User: The target is DNA-directed RNA polymerase subunit H: MHVLQPKHVKLKEDEAVKLLEKYNIIKEQLPRIKTSDPAIADLGIKKGDVIKILRKDEAGSEKEYFRVIV

The starting nanobody is: QVQLAESGGGLVQAGGSLRLSCAASGRTFSNMDQGWFRQAPGKERDFVAGIDGKGGNIYYADSVKGRFTITRDNYKNTLYLQMDSLKPEDTAVYYCKGETFNLREIVLERVWGQGTLVTVSS

Here is the predicted structure of the unmutated complex.
């Protein structure tokens, strides 16, 4: 896979907890992503895991999106 | 699109002072976390000082506590770092960072300045 696909990273449980606490949100507020998605198939994921998606836009701004596995 | 521009770096003798500025241009995010980082040659970028956006809490790396002061002027969209009692170990490229969390889209956006060199001579 080699054309402009964003990087996906599984958060450790403590990292996910810190993220949610810092921004005062809960997992139910996260957009969902299914285990069948090809971008995350190799990450060893389970339902309830939080995925970070790294994107860099054309202006050089770095964006991190968060999803919960369902 | 937000851009950050640092200024105020230069050459200074040990024991001296410098004030760094970081001007934000473009649309300003409310609740933006802002901070200063530094990178010495051959080393990773290290945290120096930060202000969180929500509570305005201020944090310093242990190596700079009592010598550096971070401030923010929200009216001017400018972050400052007052550096006093400078040491040769403070020599580095200093970077400004802005970070904001968009609760509607659940996205963390991060932007860095291009850096300003601070050289502290003995």
């Amino acid at each position: 896979m080699h054309v402009l696909q964003p990087k996906h990273v599984k958060l450790k449980e403590d990292e996910a907890v810190k993220l949610l606490e810092k921004y005062n949100i809960i997992k139910e507020q996260l957009p969902r992503i299914k285990t069948s998605d090809p971008a995350i198939a190799d990450l060893g994921i389970k339902k309830g895991d939080v995925i970070k998606i790294l994107r860099k836009d054309e202006a050089g701004s770095e964006k991190e999106y968060f999803r919960v596995i369902v | 699109q937000v851009q950050l521009a640092e200024s105020g770096g230069g050459l200074v003798q040990a024991g001296g002072s410098l004030r760094l500025s970081c001007a934000a241009s473009g649309r300003t995010f409310s609740n933006m976390d802002q901070g200063w980082f530094r990178q010495a040659p051959g080393k990773e970028r290290d945290f120096v000082a930060g202000i969180d956006g929500k509570g305005g809490n201020i944090y310093y790396a242990d190596s700079v506590k009592g010598r550096f002061t971070i401030t923010r002027d929200n009216y001017k969209n400018t972050l400052y770092l007052q550096m006093d009692s400078l040491k040769p170990e403070d020599t580095a490229v200093y970077y400004c960072k802005g970070e904001t969390f968009n609760l509607r889209e659940i996205v963390l956006e991060r932007v860095w300045g291009q850096g300003t060199l601070v050289t502290v001579s003995s």

Where do they meet?

Expert: The site spans the target's helical K22 and Y23, loop residues I25 and P31, and a strand from S61 to R67. The binder's CDR3 pairs backbones with that strand through L108 and R110, while F101 rests on target Y23, I25 and F66. In CDR1, D33 forms a salt bridge with target K22.

All structures and changes in binding here are computed, with none measured. Numbering is sequential along each chain, and each variant is compared with its parent, the best design so far.

User: What do F101Y and R110Q, both in CDR3, do?

Expert: Predicted affinity is far lower. The edits add a hydroxyl to a ring in nonpolar surroundings and remove the charge that paired with target E62 and E64. No reliable pose emerges, so contacts cannot assign blame.

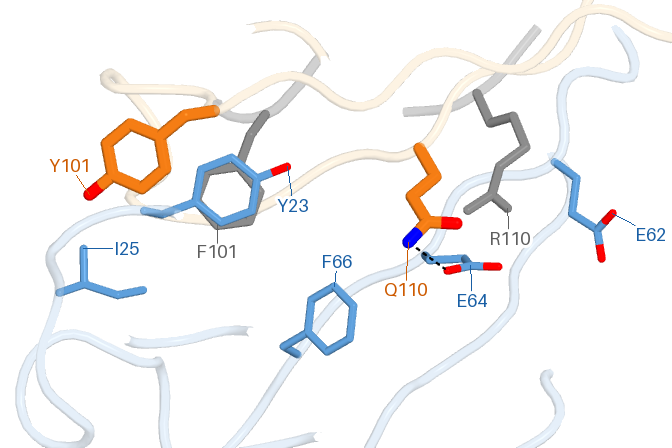
R110Q and F101Y near target Y23, E62, E64 and F66, with old side chains gray, new ones orange and target residues blue. In every panel, a dashed line is a polar contact in that particular model; the discussion ignores those that don't recur across predictions.

User: And Q34L in CDR1 with L103Y in CDR3?

Expert: This is a better predicted binder and becomes the parent. L103 only grazed target Y23 and I25, whereas tyrosine lies against both and hydrogen bonds to the Y23 backbone, though F101 loses I25. The larger ring plausibly helps, but position 34, without steady target contact before or after, could contribute indirectly.

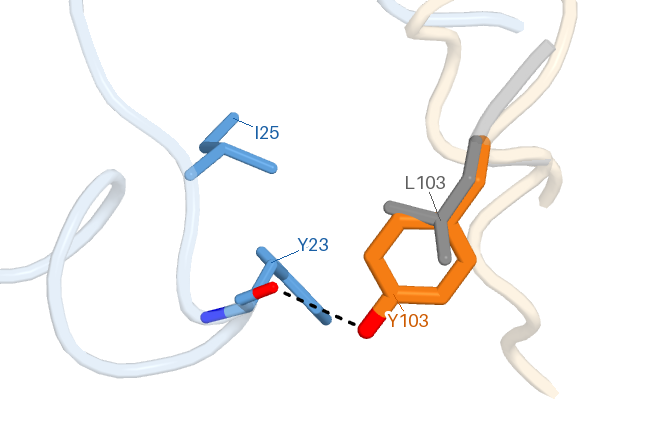
L103Y beside target Y23 and I25.

User: What about Y103W with R110F?

Expert: Predicted affinity is lower. Tryptophan keeps the packing on target Y23 and I25 but loses the hydrogen bond. Phenylalanine keeps the backbone pairing but sets an uncharged ring against target E62 and E64, in place of salt bridges. Either loss could matter.

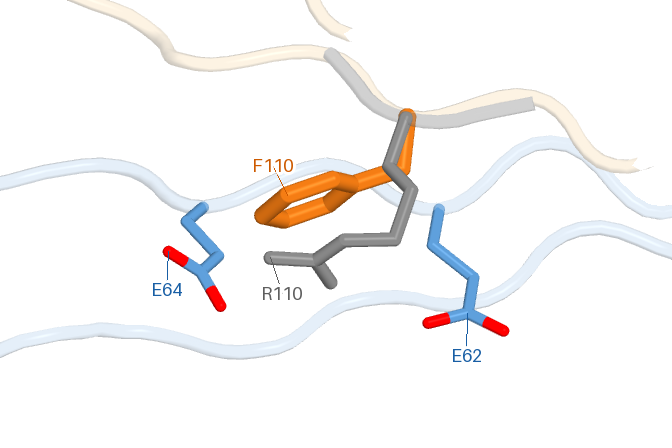
R110F beside target E62 and E64.

User: How do F101L, Y103L and R110K fare?

Expert: They make a poorer predicted binder. L101 holds target Y23 but not F66, and L103 merely brushes I25. Lysine keeps the salt bridge to target E64 but not E62. Extra packing by binder I106 and L108 apparently does not compensate.

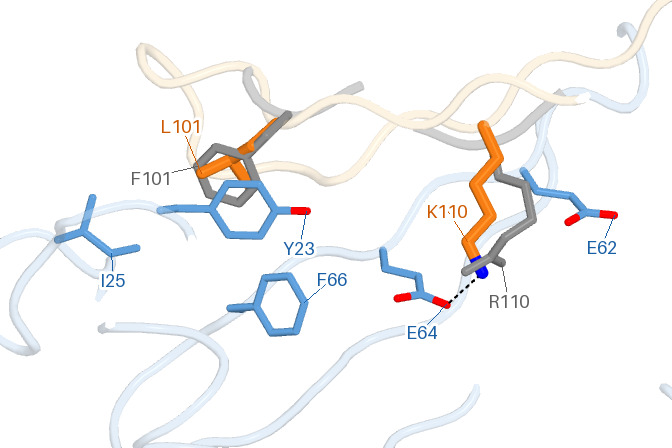
R110K and F101L with target Y23, I25, E62, E64 and F66.

User: Suppose F101L comes with R110N.

Expert: Predicted affinity drops. Leucine again misses target F66, and asparagine replaces the salt bridges with a hydrogen bond to target E64. Binder E99 also sits near E64, which may add repulsion.

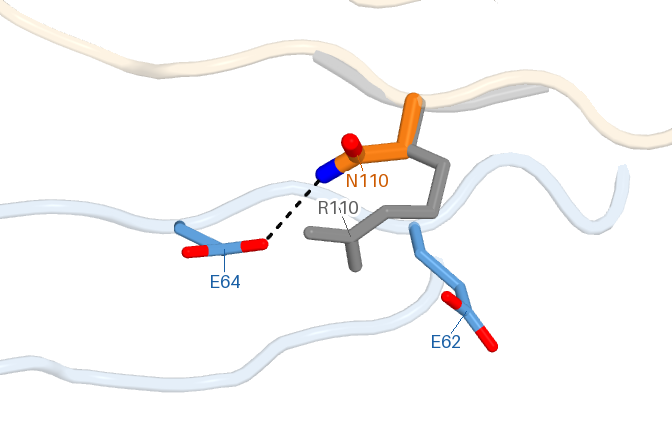
R110N beside target E62 and E64.

User: What happens with Y103K, I106Y and R110N?

Expert: The result is a poorer predicted binder. Y106 extends from target P31 to I25, Q29 and L30, and hydrogen bonds to the Q29 and F66 backbones. However, K103 keeps only its bond to the target Y23 backbone, and N110 lacks the salt bridges. Those losses may outweigh the gains.

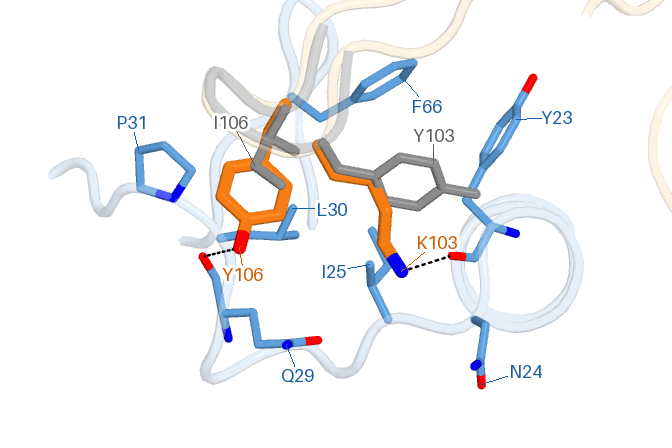
I106Y and Y103K among target Y23, I25, Q29, L30, P31 and F66.

User: And Y103V with R110N?

Expert: Predicted affinity is lower. The short valine loses target Y23 and scarcely reaches I25, although binder I106 now touches I25. N110 again offers target E64 a hydrogen bond without a countercharge.

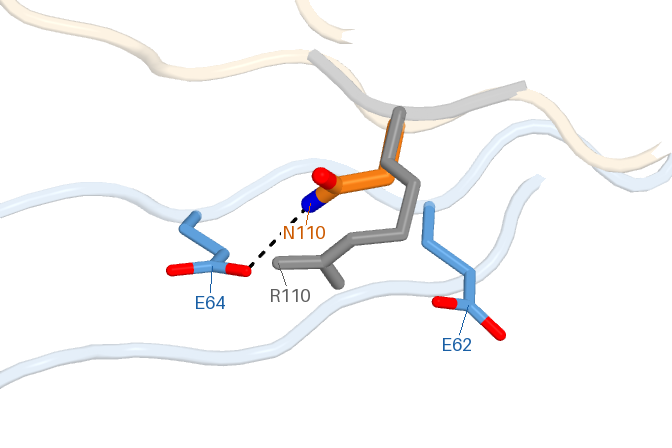
R110N with target E62 and E64.

User: What does Y103W do alongside V107I?

Expert: The pair gives a poorer predicted binder. Isoleucine lies on the target strand's K63 and Y65 just as valine did, while W103 has no lasting target contact here. That suggests the loss of the tyrosine's contacts, though neither edit is isolated.

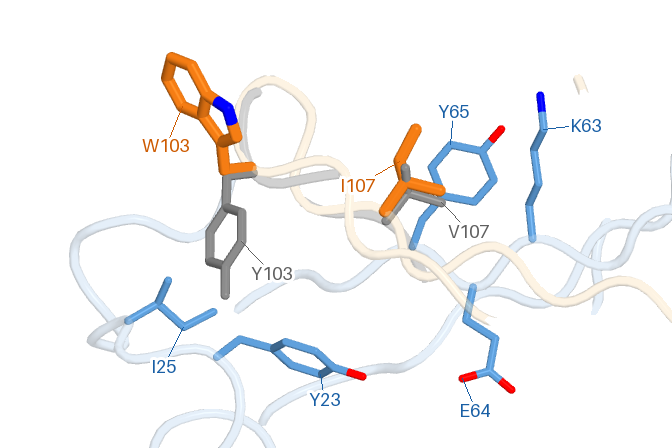
V107I and Y103W near target Y23, I25, K63 and Y65.

User: How about F101V, L108D and E109D?

Expert: Predicted affinity is far lower, and there is no dependable pose. Valine removes the ring from target Y23 and F66, D108 would bring negative charge toward target E64, and D109 shortens a side chain that rested on target K63. Lost packing and repulsion are plausible causes.

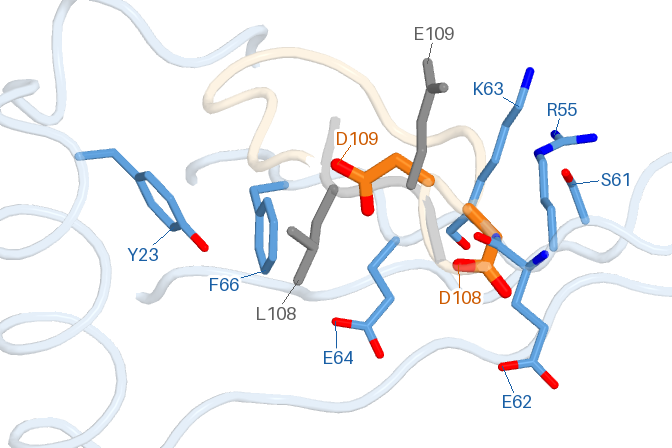
L108D and E109D, laid onto the parent's pose, near target S61, E62, K63 and E64.

User: What comes of D33E with L108A?

Expert: This variant is a poorer predicted binder. The longer E33 hardly contacts target K22, whose salt bridge passes to binder E99. A108 keeps its backbone bond to target E64 but loses side-chain packing. Binder R110 also loses its salt bridge to target E62, so the effects seem to spread.

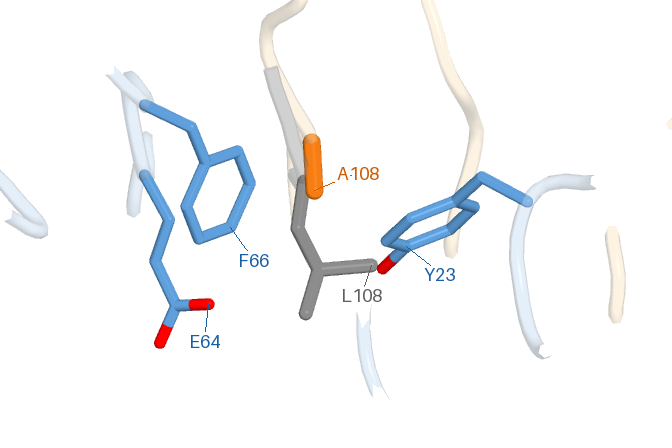
L108A with target Y23, E64 and F66.

User: And Y103L, I106A and V107A?

Expert: Predicted affinity falls. L103 loses target Y23 and A107 loses K63, while A106 stays on P31 and gains a backbone bond to F66. Binder E105 pairs with target K63, but R110 loses its salt bridge to E62. The smaller side chains probably cover the site less well.

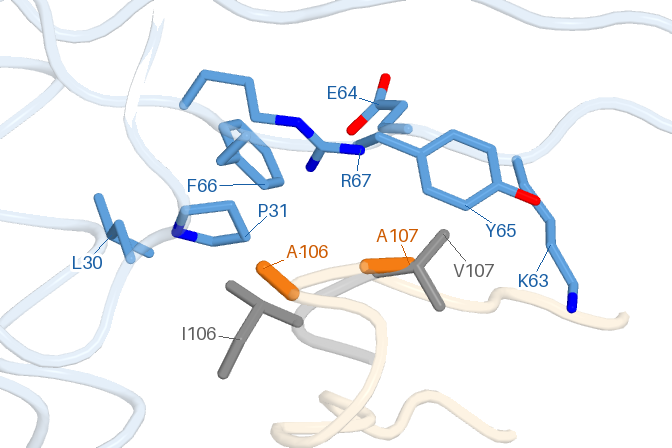
I106A and V107A near target P31, K63, Y65 and F66.

User: What about Y103I, L108I and R110T?

Expert: Predicted affinity is about unchanged, so the parent stays. I103 only skims target I25, and T110 keeps just its backbone bond to E62, but I108 now packs against target Y23 and F66. Gains may offset losses, and the salt bridges at 110 appear dispensable in this combination.

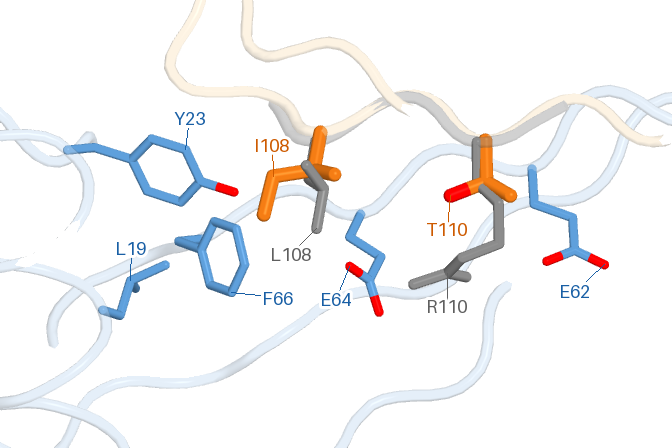
L108I and R110T with target Y23, E62, E64 and F66.

User: How do L108R, E109T and R110T do?

Expert: Predicted affinity is higher, and this variant becomes the parent. Leucine contacted only target E64. Arginine keeps that backbone pairing, adds a salt bridge to E64, hydrogen bonds to Y23 and lies against F66. T109 adds a hydrogen bond to target K63, while T110 retains only its backbone bond, and Y103 loses its bond to target Y23.

In effect, the positive charge moves from 110 to 108. Arginine's long stem and charged tip plausibly suit this aromatic and acidic patch, though the edits share the credit.

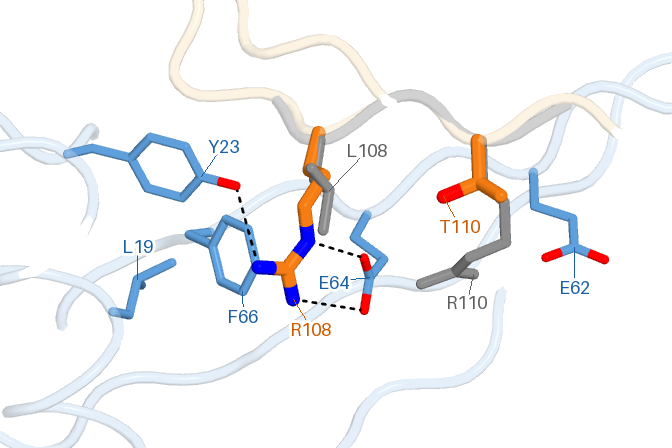
L108R and R110T with target L19, Y23, E62, E64 and F66.

User: What do I106W, V107Y and R108Q do?

Expert: They yield a far poorer predicted binder. W106 reaches target I25 and Q29 but stops packing on F66, and Y107 adds K63 to Y65. Q108 hydrogen bonds to target Y23 and E64, but loses the salt bridge and F66 packing, which may be costly. T109 also loses its bond to target K63.

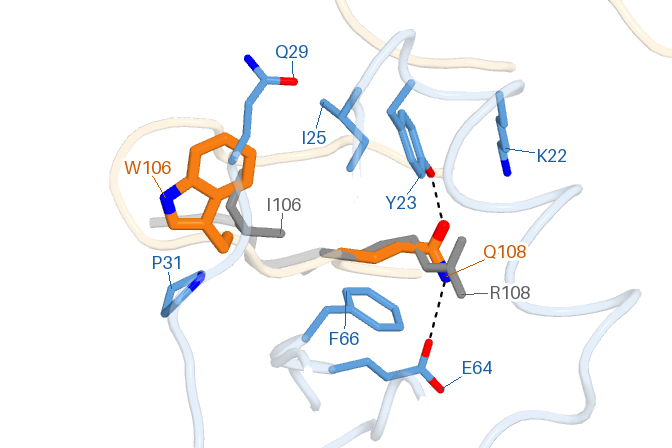
I106W and R108Q among target Y23, I25, Q29, P31, E64 and F66.

User: And I106W with V107I?

Expert: Predicted affinity is roughly level, and the parent stays. W106 again trades packing on target F66 for I25 and Q29, and I107 adds K63. Since tryptophan is tolerated here, it probably does not explain the previous drop alone.

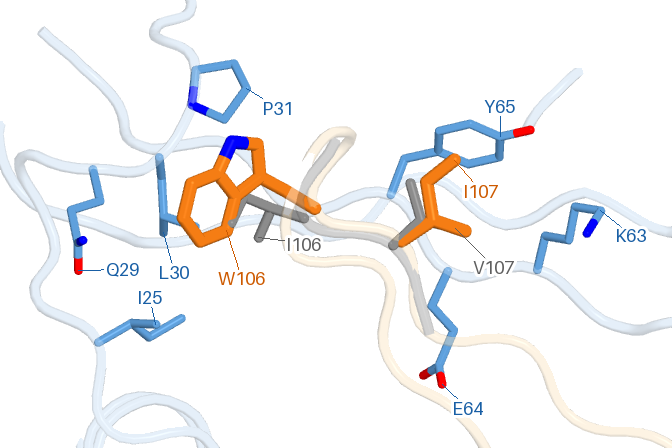
I106W and V107I with target I25, Q29, L30, P31, K63 and Y65.

User: What about V107Y with T109E?

Expert: This is about as good a predicted binder as the parent, which is kept. Y107 covers target K63 and Y65, and E109 hydrogen bonds to S61 instead of K63. R108 loses its bond to target Y23, while Y103 regains one. With Y107 also tolerated, R108Q is the leading suspect in the earlier drop, though the bulky pair could interfere with each other.

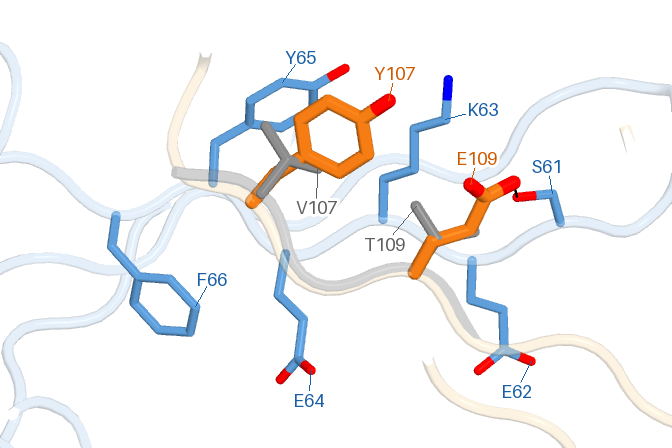
T109E and V107Y along target S61, K63 and Y65.

User: How do F101W, R108H and V111N, all in CDR3, fare?

Expert: Predicted affinity is much lower. W101 leaves target I25 and F66 for K22, keeping Y23. H108 hydrogen bonds to target E64 but loses the salt bridge, Y23 and F66. N111 swaps packing on target S61 for a hydrogen bond. Binder I106 also loses its backbone bond to F66, suggesting a loosened hold around that residue.

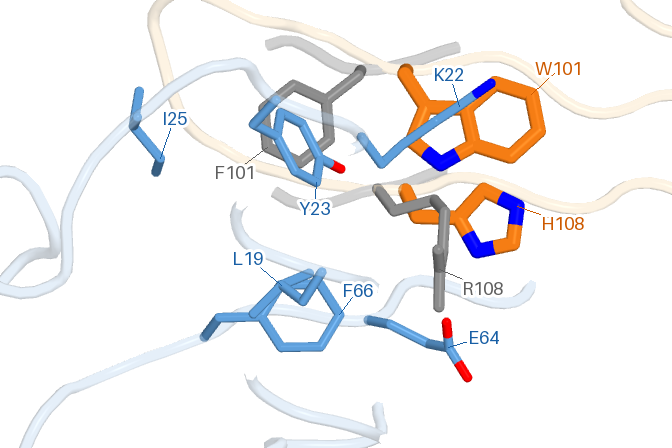
R108H and F101W with target K22, Y23, I25, E64 and F66.

User: And F101Y, T109A and T110V?

Expert: The variant is a far poorer predicted binder, with no trustworthy pose. Alanine removes the hydroxyl at the position bonded to target K63, and valine removes another beside E62. Both variants with F101Y lack a reliable pose, hinting that its hydroxyl fits badly, but it never appears alone.

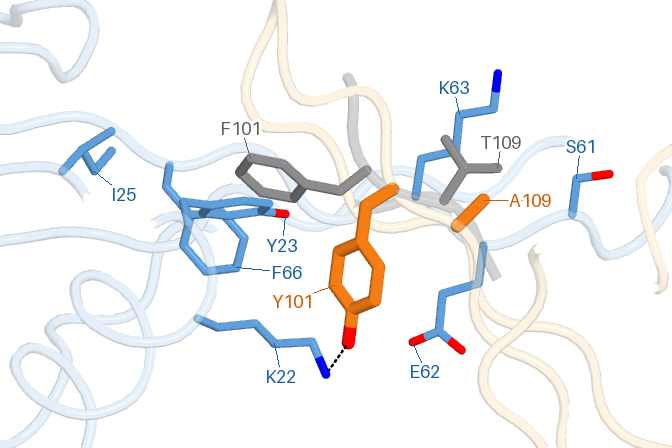
F101Y and T109A near target Y23, I25, K63 and F66.

User: Which design is best overall?

Expert: The one carrying Q34L, L103Y, L108R, E109T and R110T. Its predicted affinity is far higher than the starting design's, and its modelled interface is moderately confident.

Its sequence is: QVQLAESGGGLVQAGGSLRLSCAASGRTFSNMDLGWFRQAPGKERDFVAGIDGKGGNIYYADSVKGRFTITRDNYKNTLYLQMDSLKPEDTAVYYCKGETFNYREIVRTTVWGQGTLVTVSS

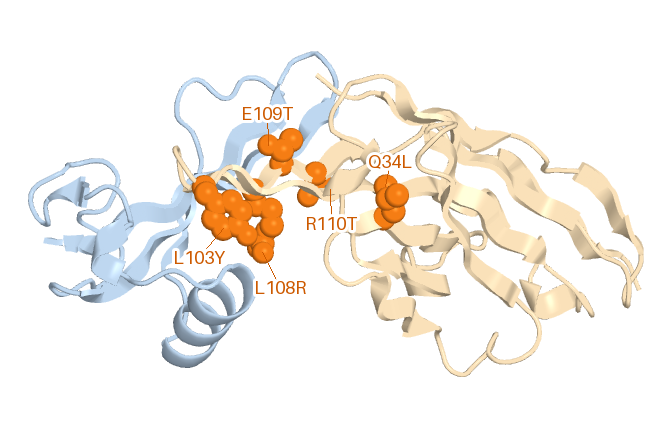
The final complex, with the target pale blue, the binder pale orange and side chains that differ from the start as orange spheres.

User: What does this target want from a binder?

Expert: The predictions favor a CDR3 that pairs with the target strand, through binder positions 106, 108 and 110, while covering target Y23, I25 and F66. They favor phenylalanine at 101 and tyrosine at 103 for that patch, arginine at 108 to span the aromatic residues and target E64, and aspartate at 33 facing target K22.

Binder positions 106 and 107 accept larger hydrophobic or aromatic side chains without clear gain. Threonine or glutamate serves at 109, and threonine suffices at 110 alongside R108.

The predictions disfavor replacing F101, trimming side chains across 103, 106 and 107, putting an acid at 108, or exchanging R108 for glutamine or histidine. Every variant combines edits, so these preferences are inferences.